# Nanobody substitutions against a Bacillota NTE family protein

The target is an NTE family protein from Bacillota, possibly a single domain of it. The site is mostly helical, with a leucine-rich patch flanked by charged residues and histidines.

Target sequence: MSRPKIGLALSSGAARGLAHIGVLKVLEQEGIPVDFIAGSSMGSIIGVLYANGLNLDLCEQLAIRLKRKHWLDLTVPRRGFVIGDKVKELIGLLTHHKRLEELRIPTAVIATDLIAGERVVFTSGPIDEAVRASISIPGIFEPVRIGDRLLVDGGVIDRVPISVVREMGADFVIAVDVIPRISRVQVVNIFDVIAQTLGIMERELSNGQIRSADFVIHPDVSDISPTAFTRVEECIRRGEDEARAQVRQLKELIQNWQGESVNEFQNAE

Starting nanobody: QVQLVESGGGLVQPGRSLRLSCAASGYTERIFVAAWYRQAPGKQRELVASIYDDGETNYADSVKGRFTISRDNGKNTVYLQMNSLKPEDTAVYYCNVGLINYWGQGTQVTVSS

Predicted complex (target, then binder):
């Protein structure tokens, strides 16, 4: 029996999404193959870097040491507080200005068309452009104009893009969801308000969608603020711990796969 | 295509110094971060030092205060000044630039009496 084609759906989550690095480290260490990736927001950053073949230990070191000055370019607010040019440049440098279709693992980046109210799925084109659109958190980052579209964060419409990796051809979908059911953080400033509000809306929109994954890894980051880019090492460790606790069960499900997903006995889709 | 060539290793007595160099030919992007790694026999490759494009540096606890990473702003060359060498510094040393997943041959550093 050939193995299932494995899709990895990486959720939005702002700073909490750094836990994706820890999850991916465990999946790689345990020899779990990844055939397709889809990511929203921070999930898209981690997704394209992994698909580009960057060593995850090096990615972790970069994330821990990255200072605000390397990615934060504030402006007088009109459509957002952060211009986003610095983070786009960094993604471009780290991906060697490649296009999505050049990645060794087929990868989709999710954004939201603010005007049309529609999901936008990037599977080709410049990586830095797609990711910059995907991370444009409303009210925090300036939206990105591409042609006639005005794009914002992918978490707005598809925070855990399970259906996207399924459509790409995945037989078995692993979802990594870093948005906690209950947040235990203080809401101190306008960025916290915006990020927490979007997280609540995103969670409510995706409640049923999570059940369509064949396996869910849900790191416990409930006590870490979505804006806490100073708790990187902790976020990564939380992802690692959760994945390690679940990896034996994951391996069993993959090894015992018989050409049908667990959900397909009860669901045609 | 990017090629990484490490040099400057050798056999030295404890307490002596060495200066490692790394030439990154074919790398045409701005180097955001560069690093030195080492791998001793039977051990995993470990990060020794890193330097960002703004000059900020980071060091492993085992080498802090003894090693200095630097770079030539006009060239894609990265250096590691290694002072007060100890036997536990014995390893093959590798450089990396831009987090690319390519490794050169490395340069052997052996510290023994």
């Amino acid at each position: 029996m050939s193995r299932p084609k494995i899709g990895l759906a990486l959720s939005s989550g702002a700073a909490r999404g750094l836990a994706h690095i820890g999850v991916l480290k465990v999946l790689e260490q345990e020899g779990i193959p990844v055939d397709f990736i889809a990511g929203s927001s921070m999930g898209s950053i981690i997704g394209v870097l992994y698909a580009n073949g960057l060593n995850l230990d090096l990615c972790e070191q970069l994330a821990i040491r990255l200072k605000r000055k390397h990615w934060l370019d504030l402006t007088v607010p009109r459509r957002g507080f952060v211009i986003g040019d610095k983070v786009k440049e960094l993604i471009g440098l780290l991906t060697h200005h490649k296009r999505l279709e050049e990645l060794r693992i087929p990868t989709a980046v999710i954004a939201t068309d603010l005007i049309a109210g529609e999901r936008v799925v990037f599977t080709s084109g410049p990586i830095d452009e797609a990711v910059r659109a995907s991370i444009s958190i409303p009210g925090i980052f300036e939206p990105v104009r591409i042609g006639d579209r005005l794009l914002v964060d992918g978490g707005v419409i598809d925070r855990v893009p399970i259906s996207v990796v399924r459509e790409m051809g995945a037989d078995f979908v692993i979802a990594v969801d870093v948005i906690p059911r209950i947040s235990r953080v203080q809401v101190v400033n306008i960025f916290d308000v915006i990020a927490q509000t979007l997280g609540i809306m995103e969670r409510e929109l995706s409640n049923g969608q999570i059940r369509s994954a064949d396996f869910v890894i849900h790191p416990d980051v409930s006590d870490i603020s979505p804006t806490a880019f100073t708790r990187v090492e902790e976020c990564i460790r939380r992802g690692e711990d959760e994945a390690r606790a679940q990896v034996r069960q994951l391996k069993e499900l993959i090894q015992n796969w018989q050409g049908e997903s667990v959900n397909e006995f009860q669901n045609a889709e | 295509q990017v090629q990484l060539v490490e040099s400057g290793g050798g056999l030295v007595q404890p307490g002596r110094s060495l200066r490692l160099s790394c030439a990154a030919s074919g790398y045409t992007e701005r180097i955001f971060v560069a690093a030195w790694y080492r791998q001793a026999p039977g051990k995993q490759r470990e990060l020794v030092a890193s330097i960002y494009d703004d000059g900020e540096t980071n060091y492993a606890d085992s080498v802090k205060g003894r090693f200095t990473i630097s770079r030539d702003n006009g060239k894609n060359t990265v250096y590691l000044q290694m002072n007060s060498l100890k036997p536990e510094d014995t390893a093959v040393y590798y450089c990396n630039v831009g987090l690319i997943n390519y490794w050169g041959q490395g340069t052997q550093v052996t510290v023994s009496s």

Numbering is sequential along each chain, rather than following an antibody scheme, and substitutions are always in the binder. Every structure and effect here comes from comparing computed predictions, not from measurement.

## Candidate 1

Problem: Is p.Gly98Asn, in CDR3, predicted to be tolerated without loss of affinity?

Solution: Yes, and predicted affinity even improves. Glycine only grazes target Leu94, while asparagine also brushes Leu93 and His96. A modest polar side chain may fill this space better, although binder Asp54 loses its hydrogen bond to target His70. The substitution is kept.

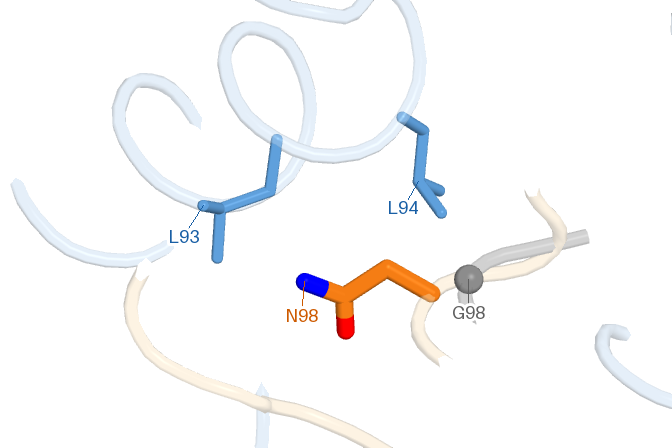
Position 98 in p.Gly98Asn, with the old residue gray, the new one orange and target Leu93 and Leu94 blue. Here and below, any dashes link polar atoms that lie close in one sampled model; the text follows the consensus of the predictions, so the two can differ.

## Candidate 2

Problem: Where does p.Arg30Trp, in CDR1, land relative to the best design so far?

Solution: Far below it in the prediction. Arginine forms a salt bridge with target Glu89, which neutral tryptophan cannot replace. The variant has no reliable modelled placement, so its contacts are unknown. Arg30 stays.

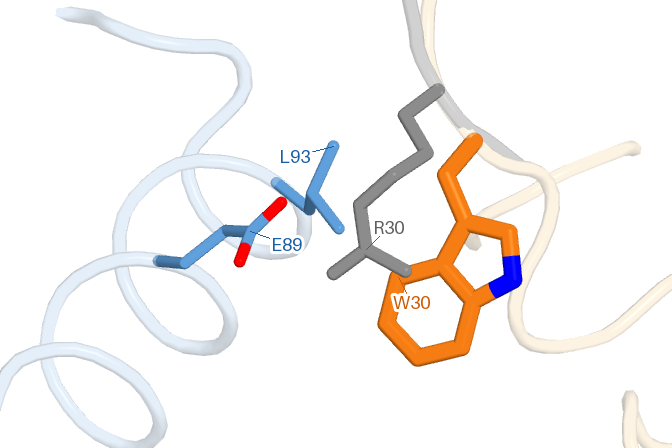
The p.Arg30Trp substitution beside target Glu89 and Leu93.

## Candidate 3

Problem: Would you expect p.Asn98Ile to make the binder stick better?

Solution: No, predicted binding becomes much worse. Asparagine lightly touches target Leu93, Leu94 and His96, whereas the isoleucine variant cannot be placed with confidence. Its branched, nonpolar shape may fit poorly despite the nearby leucines. Asn98 stays.

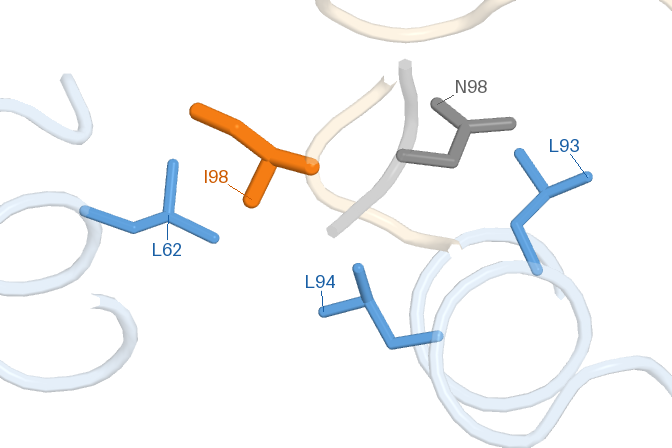
The p.Asn98Ile variant laid onto the earlier pose, with target Leu62, Leu93 and Leu94.

## Candidate 4

Problem: True or false: p.Glu56Asp, in CDR2, strengthens predicted binding.

Solution: True, modelled binding improves. Glutamate pairs with target Lys67 and Lys69, while the shorter aspartate pairs with Arg65 and Lys67. Binder Asp53 gains a hydrogen bond to target His70, and binder Ala35 and Leu47 meet target Leu58 and Asp57, respectively. Keeping the charge on a shorter arm may let the surfaces settle closer. Asp56 is carried forward.

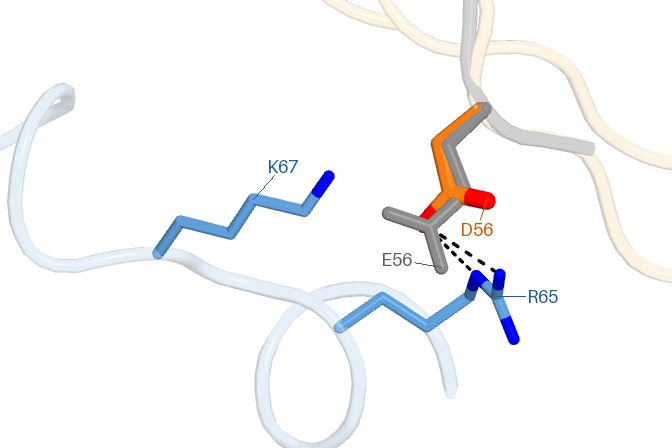
The p.Glu56Asp substitution with target Arg65 and Lys67, the old binder laid onto the new pose.

## Candidate 5

Problem: Is the CDR1 variant p.Val33Trp expected to bind more tightly than the best design so far?

Solution: Yes, more tightly in the prediction. Valine hardly reaches target Leu58, but tryptophan's broad ring lies against Leu58, Gln61 and Leu62. Binder Tyr52 also gains packing with target Leu66 and His70 and a hydrogen bond to the Leu66 backbone. These gains apparently outweigh contacts lost by binder Ala35, Tyr37 and Leu47. Trp33 is adopted.

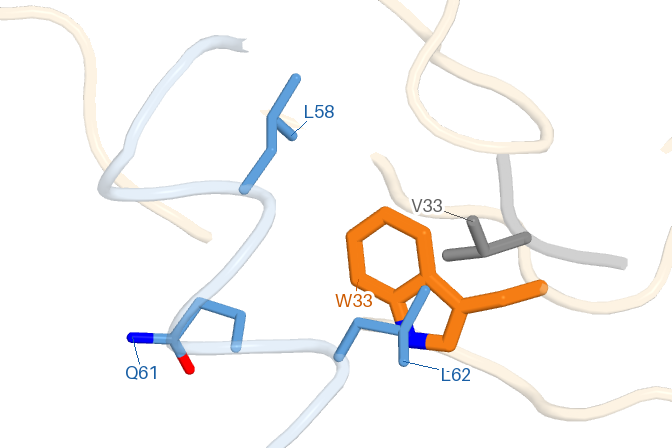
The p.Val33Trp substitution with target Leu58, Gln61 and Leu62.

## Candidate 6

Problem: Does p.Asn58Tyr, in CDR2, undermine what the best design so far does well?

Solution: No, it builds on it, improving predicted binding. Both residues rest against target Arg65, and binder Asn101 gains contact with target Leu54. An aromatic face may suit arginine's flat, charged end, though the contacts alone do not establish why. Tyr58 is kept.

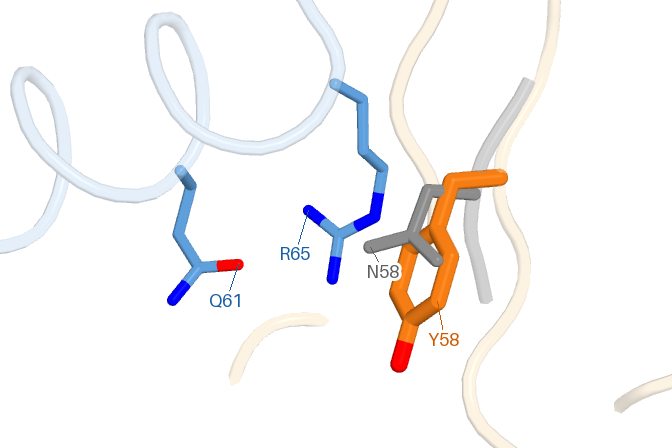
The p.Asn58Tyr substitution near target Gln61 and Arg65.

## Candidate 7

Problem: Can the binder take p.Tyr52Lys, in CDR2, without losing predicted affinity?

Solution: No, predicted affinity falls sharply. Tyrosine packs against target Leu62, Arg65, Leu66 and His70 and hydrogen-bonds to the backbones of both leucines. Lysine keeps only the His70 packing and bonds to the Arg65 backbone instead. Binder Trp33 also loses target Leu58 and Gln61, and new contacts elsewhere evidently do not compensate. Tyr52 stays.

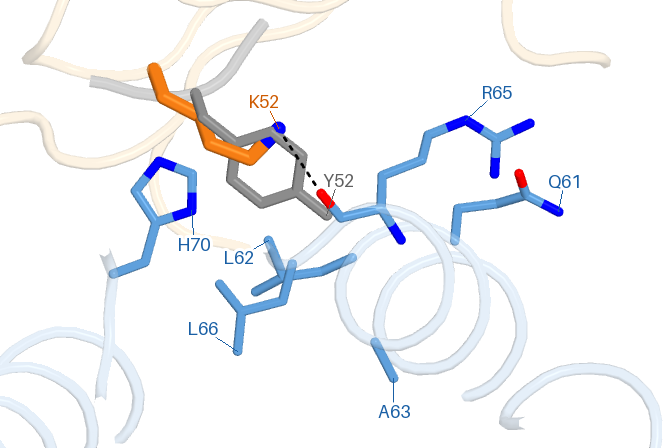
The p.Tyr52Lys substitution among target Gln61, Leu62, Ala63, Arg65, Leu66 and His70.

## Candidate 8

Problem: How does p.Tyr52Thr compare with the best design so far?

Solution: It ranks far below it in predicted binding. Threonine has a hydroxyl but little reach, and retains only the contact with target His70. Binder Trp33 again loses target Leu58 and Gln61. Since neutral threonine suffers as lysine does, the missing ring and backbone bonds are a likelier cause than charge. Tyr52 remains.

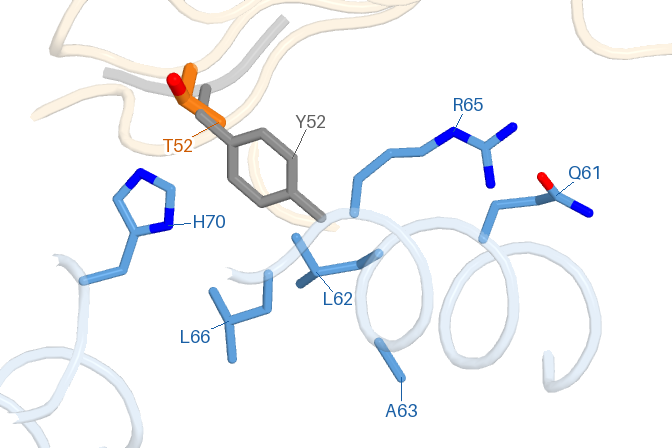
The p.Tyr52Thr substitution among target Gln61, Leu62, Ala63, Arg65, Leu66 and His70.

## Candidate 9

Problem: In your view, does the reversion p.Trp33Val improve the modelled grip on the target?

Solution: No, it makes predicted binding much worse. Tryptophan's packing against target Leu58, Gln61 and Leu62 gives way to faint touches on Leu58, Leu62 and Leu94. Binder Tyr52 loses its bond to the target Leu66 backbone, suggesting that the two aromatic residues support each other. Trp33 stays.

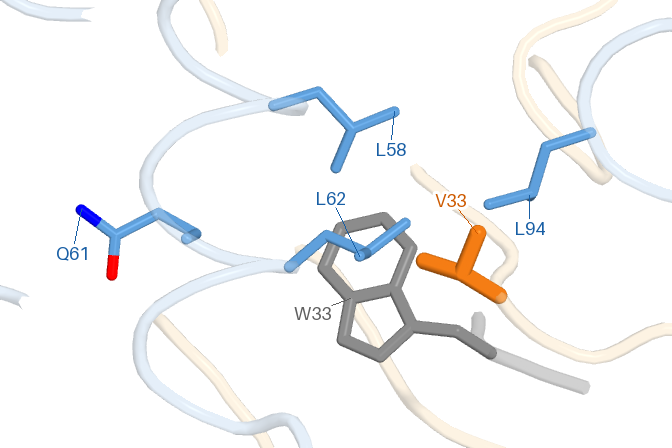
The p.Trp33Val substitution with target Leu58, Gln61, Leu62 and Leu94.

## Candidate 10

Problem: True or false: p.Arg30Phe strengthens computed binding.

Solution: False; predicted binding gets weaker. The salt bridge with target Glu89 disappears, and phenylalanine merely skims Leu93. Together with the tryptophan result, this suggests that charge pairing matters more here than aromatic surface. Arg30 is retained.

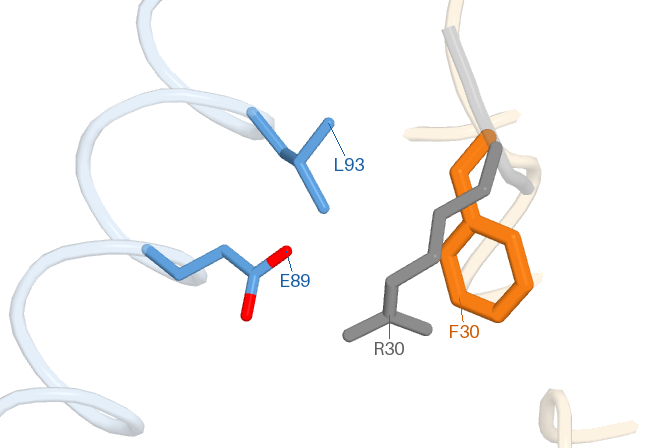
The p.Arg30Phe substitution beside target Glu89 and Leu93.

## Candidate 11

Problem: Does the CDR1 variant p.Phe32Tyr bind more tightly than the best design so far in the prediction?

Solution: No, it is predicted to bind far less tightly. Phenylalanine nestles against target Leu66, His70 and Leu90, while the tyrosine variant yields no trustworthy pose. The added hydroxyl may be hard to accommodate in this largely nonpolar spot. Phe32 stays.

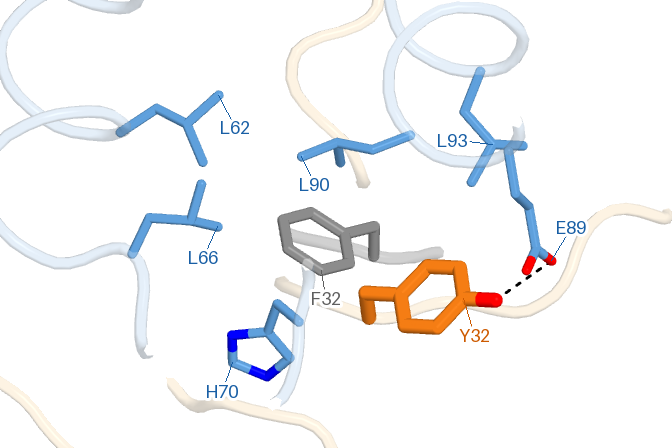
The p.Phe32Tyr substitution with target Leu62, Leu66, His70, Glu89, Leu90 and Leu93.

## Candidate 12

Problem: Does p.Glu29Leu, in CDR1, erode the strengths of the best design so far?

Solution: Yes, it weakens predicted binding. Glutamate touches target Leu93 and His97 and hydrogen-bonds to His97. Leucine rests against His96 and His97 but cannot make that bond, which may explain the loss. Binder Asn101 also shifts its backbone partner from target Asn52 to Gly53. Glu29 stays.

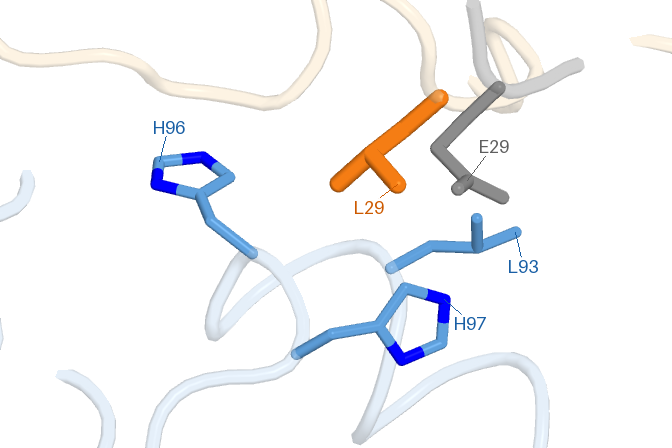
The p.Glu29Leu substitution near target Leu93, His96 and His97.

## Candidate 13

Problem: Is p.Asp53Glu, in CDR2, tolerated with no loss of modelled affinity?

Solution: Yes, predicted affinity is essentially unchanged. Aspartate now only brushes target His70, and glutamate makes no consistent target contact, so little seems to be at stake. With no clear gain, Asp53 is retained.

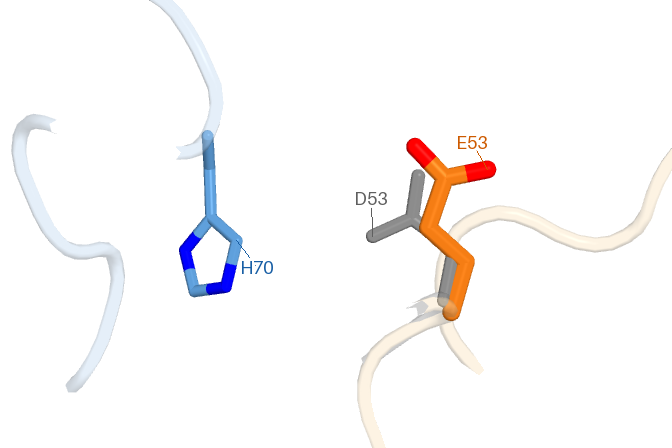
The p.Asp53Glu substitution near target His70.

## Candidate 14

Problem: Where does p.Asn98Trp fall relative to the best design so far?

Solution: Far below it in the prediction. In this design, either residue hydrogen-bonds through its backbone to target His96, and tryptophan adds packing there. Binder Asn101 loses its bond to the target Asn52 backbone, but the contacts hardly explain so large a drop. As with isoleucine, a bulkier nonpolar side chain may fit poorly. Asn98 stays.

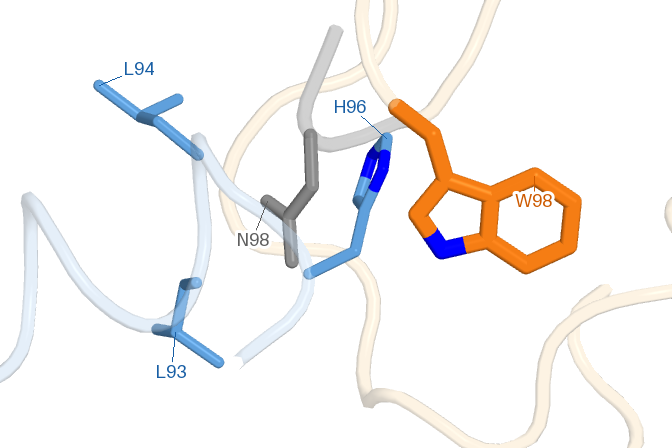
The p.Asn98Trp substitution with target Leu93, Leu94 and His96.

## The resulting design

The best design overall is candidate 6, carrying p.Val33Trp + p.Glu56Asp + p.Asn58Tyr + p.Gly98Asn. It is predicted to bind far better than the starting nanobody, with a confidently modelled interface.

Final sequence: QVQLVESGGGLVQPGRSLRLSCAASGYTERIFWAAWYRQAPGKQRELVASIYDDGDTYYADSVKGRFTISRDNGKNTVYLQMNSLKPEDTAVYYCNVNLINYWGQGTQVTVSS

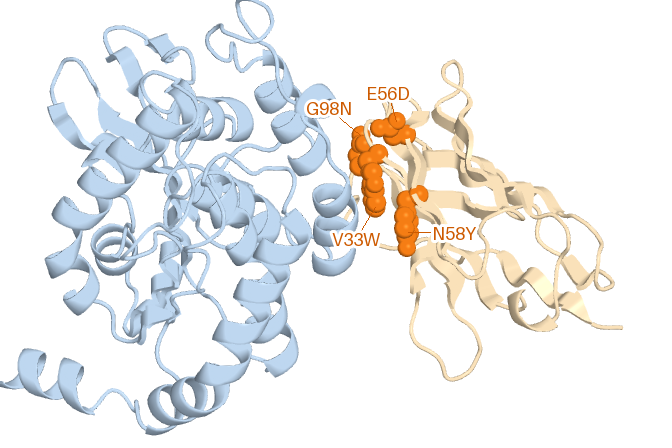
The final complex, with the target pale blue, the binder pale orange and side chains that differ from the start as orange spheres.

## What this target wants

The predictions favor an aromatic core on the binder: Phe32 against target Leu66, His70 and Leu90, Trp33 across target Leu58, Gln61 and Leu62, and Tyr52 combining packing with backbone hydrogen bonds. Binder Leu99, never varied, also covers the leucine patch.

Around this core, they favor complementary polar chemistry. Binder Arg30 pairs with target Glu89, and binder Glu29 bonds to target His97. Binder Asp54 and Asp56 face the target's lysines, with Asp56 finally pairing with Lys67 and Lys69, while binder Tyr58 rests on target Arg65. Position 98 does best with modest, polar asparagine, and position 53 accepts either acid.

They disfavor shrinking Trp33, removing the ring of Tyr52, adding a hydroxyl to Phe32, and placing bulky nonpolar side chains at binder positions 29, 30 or 98.